# A nanobody against an archaeal S1 peptidase domain

The target was a peptidase S1 domain-containing protein from *Thermococcus chitonophagus*, possibly just one domain of it. Its site comprised an exposed strand, the strands beside it and a short, threonine-rich loop.

Target sequence: MIGKRYSAEQPIGGRVYKVGRTTGETYGSIINKCVTLVVEYRKEEQLKYGYPPVAYFYCQMEANYYAADGDSGAPVFYSYRNVAAELYGIHVGVTKTGSSIYSPIDGIEKDLRITLDITGG

Starting nanobody: QVQLVESGGGLVRPGGSLRLSCAASGSIDNDWEVGWYRQAPGKQRELVARILSERMLLYADSVKGRFTISRDNAKNAVYLQMNSLKPEDTAVYYCNAIRNGDGIEDYWGQGTQVTVSS

Backbone model:
């Protein structure tokens, strides 16, 4: 990783790569930017884990790279001919139709109240 | 094959509300992702809202908090409740239903016009 790019610099149609524990390296294109994911938790989950009835995940990205269960948390990045990469975000999950959702760095940094320091190497 | 027919579009003043309906000719159950997209003149079609599963929804940032997608599987229907409408919501709204079963099944309606104008 030689740097990072925030969601404003991740264009629709742009190529993205993911290296996941389950599916390895895959790639695709960004198909939607900055969408709100709404998750409604069942009553059992609320009682068992203390989840709210509804959670909102702002400014998520949608891409068509292949991924599967077990890939959550994988880095999503742009690759410069396999010699350098810029971090775009973190893989969250897949839809029933096979598209992938990832959280861009700007969302991660806002949620953790930090700025990721990604420098050469 | 599934046929989708939208209804409920029309002319409304800013701040008003509309409820769009999408009737499916066949059974669309929870194995189907369903959604609404819109296209304004001279613009590309954009996501409005989708139901990804029984508990996961997507909303475009521009409509979050104002629009609500829902479905009624007993009626084979998908709805979009649109509140606090703005002139920039003016577009043709399309219903979509998609399933990855034995191959991808991806169906679109012909669209319904929504016009928000004073």
């Amino acid at each position: 990783m030689i740097g990072k790019r925030y969601s404003a610099e991740q264009p629709i149609g742009g190529r993205v790569y993911k290296v996941g524990r389950t599916t390895g390296e895959t790639y695709g294109s960004i198909i939607n930017k900055c969408v709100t994911l709404v998750v409604e938790y069942r009553k059992e989950e609320q009682l068992k884990y203390g989840y709210p009835p509804v959670a909102y995940f702002y400014c998520q990205m949608e891409a068509n790279y292949y991924a599967a269960d077990g890939d959550s948390g994988a880095p999503v990045f742009y690759s410069y001919r396999n010699v350098a990469a810029e971090l775009y975000g973190i893989h969250v999950g897949v839809t029933k139709t096979g598209s992938s959702i990832y959280s861009p760095i700007d969302g991660i940094e806002k949620d953790l109240r930090i700025t990721l320091d990604i420098t050469g190497g | 094959q599934v046929q989708l027919v939208e209804s409920g579009g029309g002319l409304v003043r800013p701040g008003g509300s509309l409820r769009l309906s999408c009737a499916a000719s066949g059974s669309i159950d929870n194995d189907w992702e369903v959604g609404w997209y819109r296209q304004a003149p001279g613009k590309q079609r954009e996501l409005v809202a989708r139901i990804l599963s029984e508990r996961m929804l997507l909303y475009a940032d521009s409509v979050k908090g104002r629009f609500t997608i829902s479905r009624d599987n007993a009626k084979n229907a998908v709805y979009l409740q649109m509140n606090s409408l703005k002139p920039e919501d003016t577009a043709v709204y399309y219903c979509n239903a998609i399933r990855n079963g034995d191959g991808i099944e991806d169906y679109w309606g012909q669209g319904t016009q929504v016009t928000v104008s004073s």

Residues are numbered sequentially along each chain, not by an antibody scheme. All structures and effects on binding were computed predictions rather than measurements.

At the start, the nanobody's CDR2 paired backbone to backbone with target T36, V38 and E40, while CDR1 reached the target's K96–T97 loop. Each new design replaced nanobody residues in the working design, the best so far, and was compared with it.

## CDR2 along the target strand

The first design combined L57P with I98L. L57 had hydrogen-bonded through its backbone to target V38, and I98, in CDR3, had rested on target T97. It scored far below the starting design and gave no reliable pose. Proline lacks an amide hydrogen and probably disrupted the strand pairing, although I98L was not tested separately.

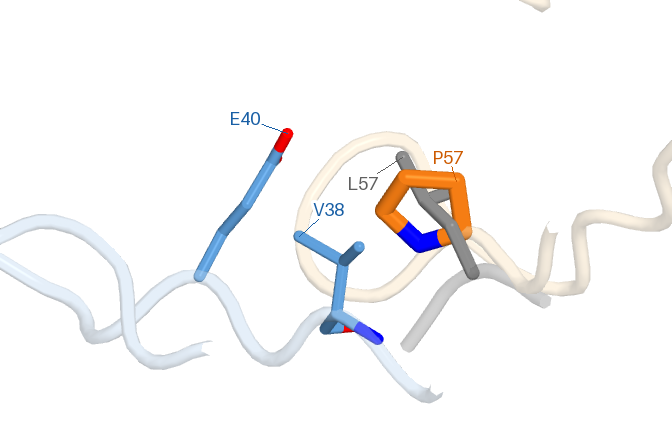
L57P near target V38 and E40, overlaid on the earlier pose, with the old side chain gray, the new one orange and target residues blue. Only one of the repeated predictions is pictured each time, with dashes for its possible hydrogen bonds; the text follows the consensus of the predictions, so the two can differ.

L58F replaced a leucine that lay against target V35 and L37. This single change scored far below the working design. No dependable pose emerged, but a rigid ring may have suited this hydrophobic patch less well than leucine.

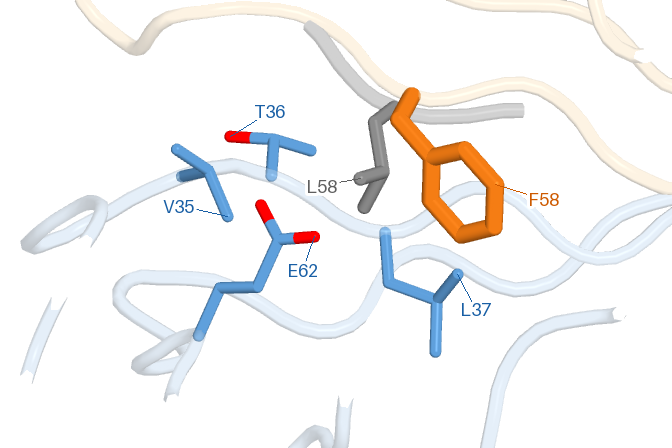
L58F overlaid on the earlier pose, near target V35, L37 and E62.

L52Y and L58Y put tyrosines in place of leucines touching target T95 and the V35–L37 patch, respectively. The pair scored far below the working design, again without a credible pose. Bulk at position 58 was a plausible cause, leaving the effect of Y52 unknown.

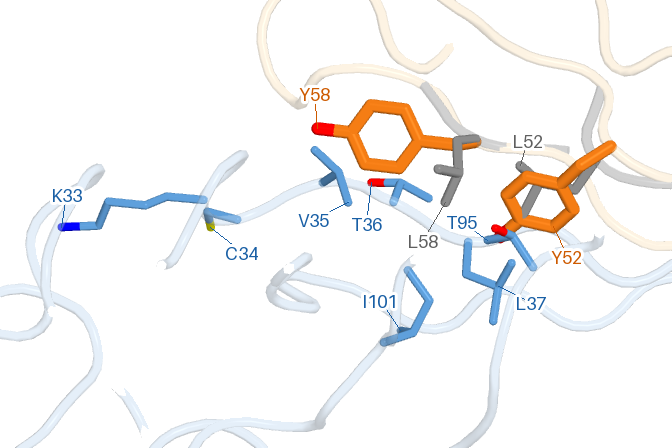
L52Y and L58Y overlaid on the earlier pose, near target V35, L37 and T95.

Next came M56Q and L57Y. M56 had touched target V39, while L57 offered only its backbone bond to V38. This design scored above its parent and became the working design. Q56 kept the V39 contact, and Y57 kept the backbone bond while lying across target V38 and E40 and hydrogen-bonding to E40. That added coverage may have outweighed a lost salt bridge between nanobody R55 and target E45, though either replacement could have contributed.

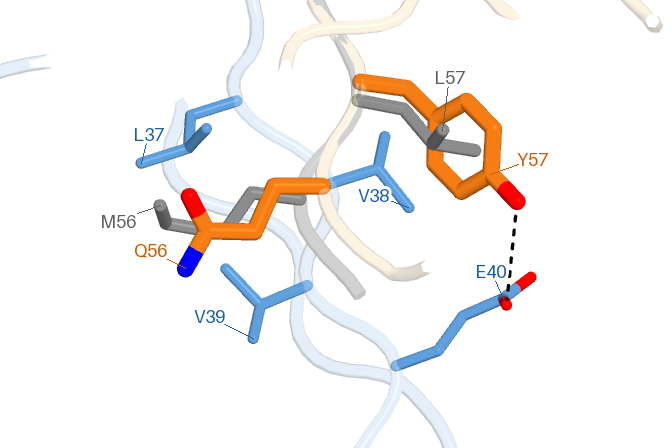
M56Q and L57Y beside target V38, V39 and E40.

## Polar contacts at the loop and strand

D31K changed a CDR1 residue that grazed target K96, and R55K changed one that paired with the E40 backbone and lay against target E40 and R42. Together they scored below the working design. K55 preserved those contacts, whereas K31 made no lasting ones. A positive charge near target K96 may have been unfavorable, but the two effects were not separated.

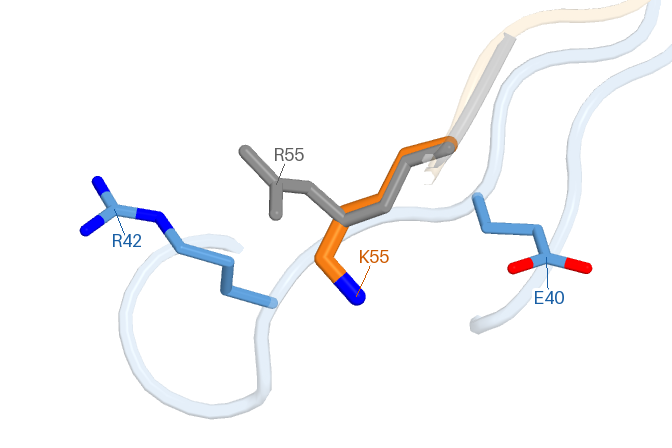
R55K beside target E40 and R42.

E33K and L52E both bordered the target loop. E33 had hydrogen-bonded to T95, T97 and the loop backbone, and L52 had leaned on T95. The result scored above the working design and took its place. E52 now hydrogen-bonded to target T95, T97 and S99, nanobody K33 bonded to S99, and Q56 reached the K96 backbone. A carboxylate accepts hydrogen bonds from hydroxyls, so position 52 may have been a better place for it, although credit belonged to the pair.

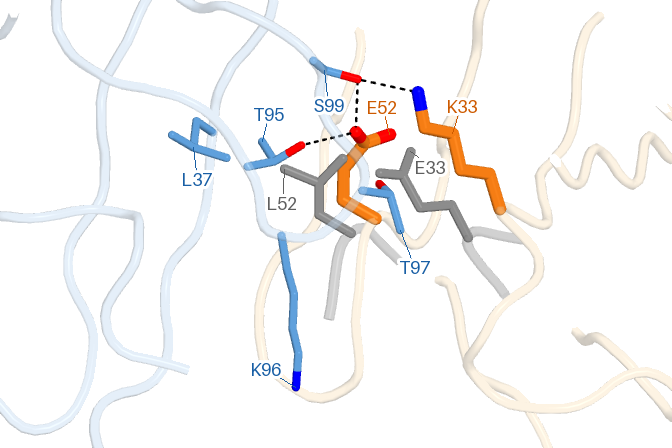
E33K and L52E beside target T95, K96, T97 and S99.

R50E and Y57H replaced an arginine salt-bridged to target E62 and the tyrosine covering V38 and E40. The score fell far below that of the working design. E50 put a negative charge beside E62, and H57 retained only the backbone bond. Repulsion and lost packing probably both mattered, despite a new bridge from nanobody K33 to E62.

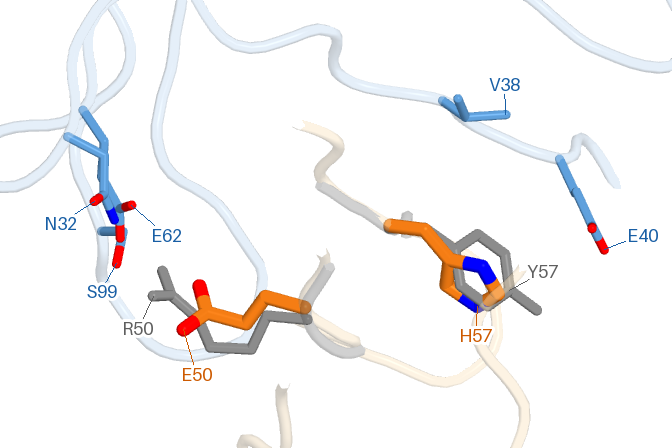
R50E and Y57H near target V38, E40 and E62.

K33L and Q56M exchanged polar side chains for hydrophobic ones. Nanobody K33 had bonded to target S99, and Q56 to the K96 backbone, among other contacts. This combination scored far below the working design. L33 settled against target K96 and T97, and M56 against L37 and V39, but the original hydrogen bonds vanished, along with several from E52. The loop apparently favored polar partners over extra nonpolar contact.

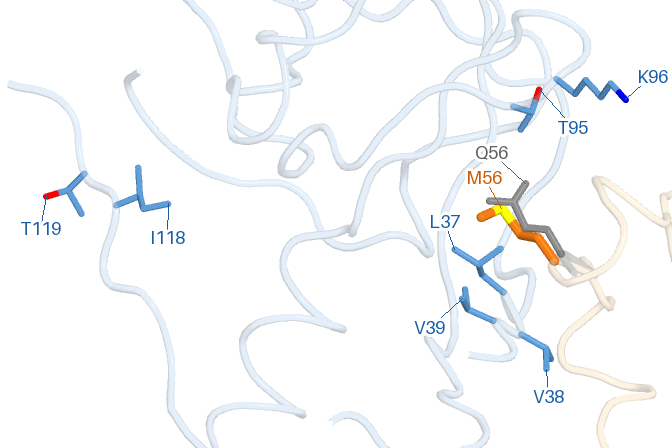
Q56M near target L37, V39, T95 and K96.

## The strand and neighboring E62

R50S was paired with L58F, altering the salt bridge to target E62 and the leucine resting on L37. The design scored far below the working one. S50 made no persistent contact, while F58 spread over target V35, L37, T95 and I101, and E52 lost hold of T95. The ring may have crowded the loop contacts, consistent with L58F alone, and losing the bridge may have added to the cost.

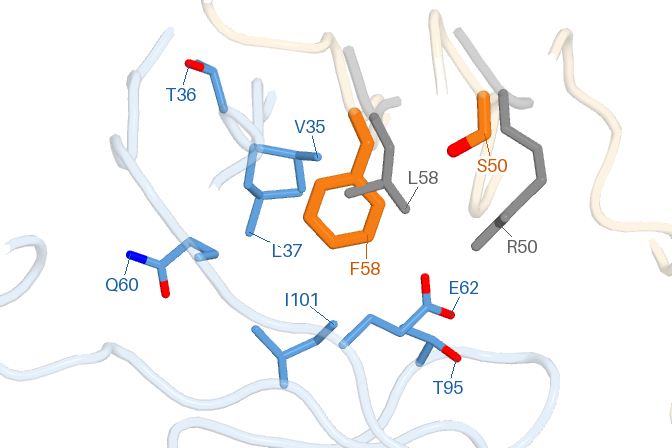
R50S and L58F near target V35, L37, E62, T95 and I101.

Y57F and Y59N changed two strand-pairing tyrosines. Both had touched target V38, and Y57 had also lain against and hydrogen-bonded to E40. The design scored about level with the working design, which was retained. F57 kept its packing without the hydrogen bond to E40, and N59 kept its backbone bond to target T36 but left V38. The hydroxyl at 57 and the ring at 59 thus seemed dispensable, though a new bond from nanobody D61 to T36 may have compensated.

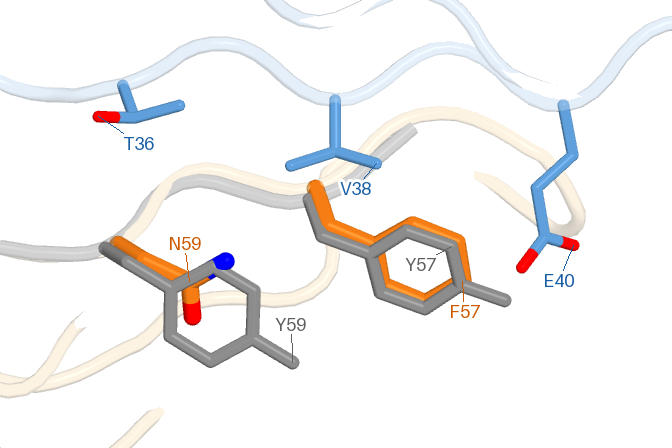
Y57F and Y59N along target T36, V38 and E40.

R50V and Y59H replaced the partner of target E62 and the tyrosine contacting T36 and V38. They scored far below the working design, and no trustworthy pose was found. Since position 59 had tolerated asparagine, the missing positive charge at 50 was the likelier cause.

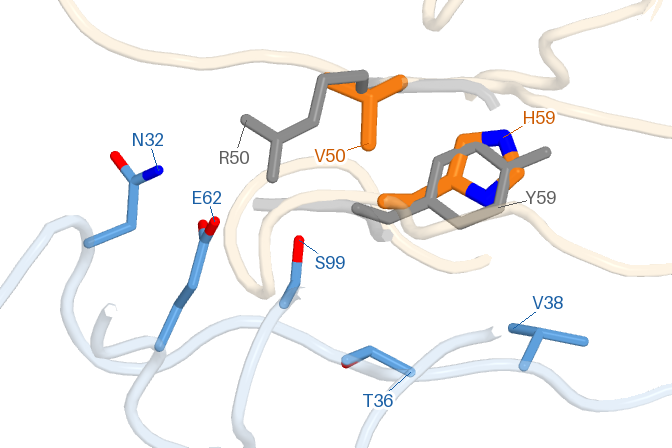
R50V and Y59H overlaid on the earlier pose, near target T36, V38 and E62.

## The CDR2 turn and its flanking strands

S53G removed a side chain that had pressed against target K96. It scored above the working design and was carried forward. G53 itself only brushed the loop, but E52 gained a backbone-to-backbone bond with target T97, and nanobody K33 bonded to that residue's side chain and backbone. Glycine's small size and conformational freedom probably let its neighbors fit the loop more closely.

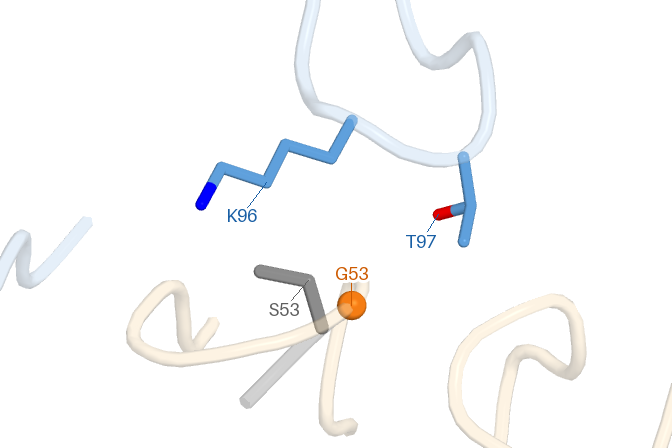
S53G beside target K96 and T97.

E52K and R55K were made together. E52 had bonded to target T95, T97 and S99, and R55 had contacted E40 and R42. The design scored far below the working design and yielded no convincing pose. Lysine had previously preserved the contacts at 55, so the loss of hydrogen-bond acceptors at 52 was the stronger suspect.

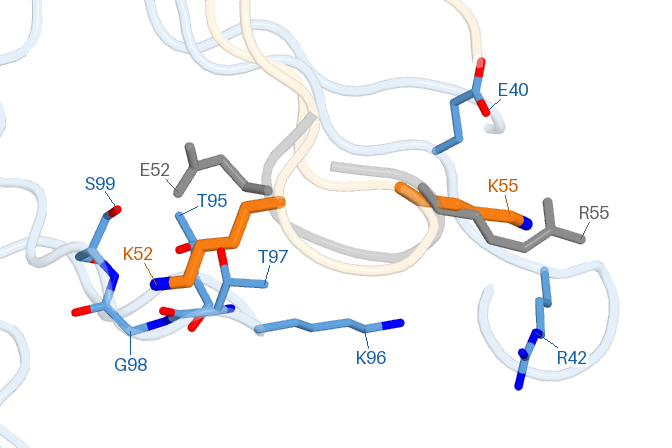
E52K and R55K overlaid on the earlier pose, near target E40, R42, T95, T97 and S99.

R55K, at that same E40–R42 contact, was then combined with E54I. E54 had formed a salt bridge with target R42 and a backbone bond to K96. The score was on a par with the working design, which stayed in place. K55 again kept its contacts, and I54 retained the backbone bond and packed against K96, perhaps offsetting the lost bridge.

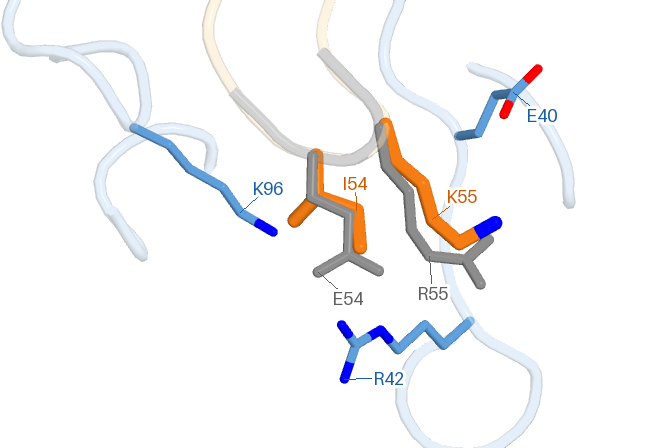
E54I and R55K beside target E40, R42 and K96.

R50N and Y57F revisited the bridge to target E62 and the tyrosine over V38 and E40. This pair scored far below the working design. F57 still packed, but N50 made no stable contact. Nanobody K33 turned to E62, giving up its hydrogen bonds to T97, and E52 lay near E62's like charge. With F57 tolerated earlier, the inference was that R50 had satisfied E62 and left its neighbors free for the loop.

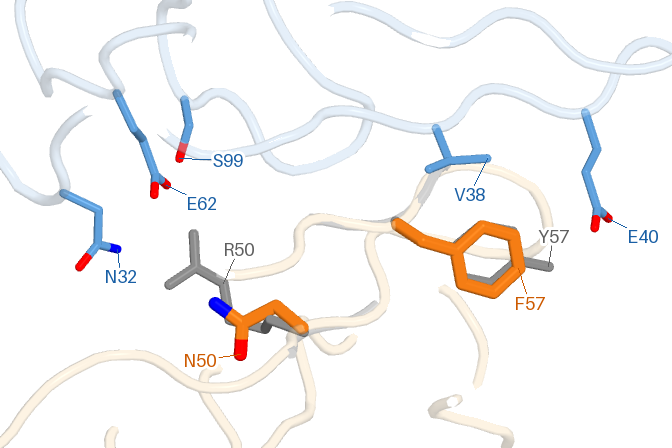
R50N and Y57F near target V38, E40 and E62.

W32Y changed a CDR1 residue that scarcely reached target T97, and Y57V changed the ring covering V38 and E40. The design scored far below the working design. Y32 made no consistent contact, V57 kept only the backbone bond, and nanobody K33 lost its hydrogen bonds to T97. Valine was probably too short to cover the strand, though W32 may also have supported CDR1.

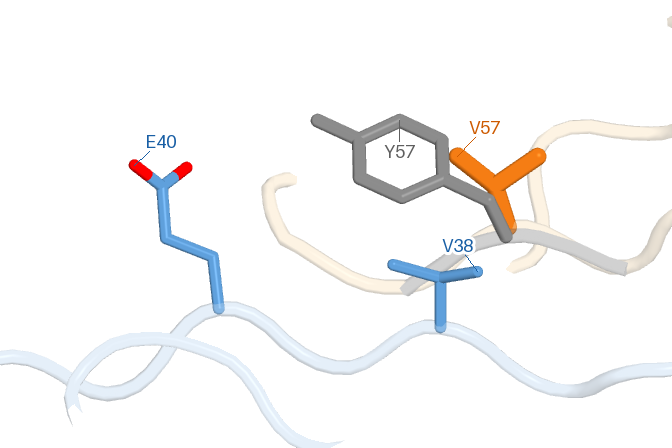
Y57V beside target V38 and E40.

## The assembled interface

The best design overall carried E33K, L52E, S53G, M56Q and L57Y. It scored far above the starting design, with a confidently predicted interface.

Final nanobody: QVQLVESGGGLVRPGGSLRLSCAASGSIDNDWKVGWYRQAPGKQRELVARIEGERQYLYADSVKGRFTISRDNAKNAVYLQMNSLKPEDTAVYYCNAIRNGDGIEDYWGQGTQVTVSS

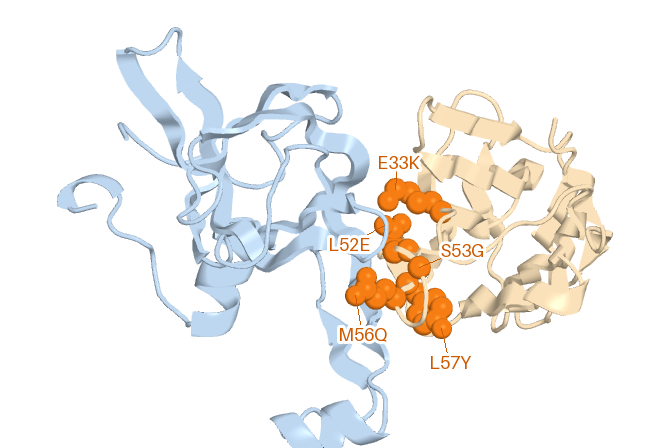
The final complex, with the target pale blue, the nanobody pale orange and side chains differing from the start as orange spheres.

## What the target wants from a binder

The predictions favored backbone pairing of nanobody positions 55, 57 and 59 with target E40, V38 and T36. Along that strand they preferred tyrosine or phenylalanine at 57 and leucine at 58. Arginine at 50, facing target E62, appeared important, although it was never replaced alone. At the target's T95–S99 segment they favored a polar network of lysine at 33, glutamate at 52 and glutamine at 56, with glycine at 53. Positions 54, 55 and 59 allowed some variation.

They argued against aromatic bulk at 58 and, on the evidence of paired replacements, against proline, valine or histidine at 57, a neutral or acidic residue at 50, lysine at 52, and hydrophobic side chains at 33 and 56 together.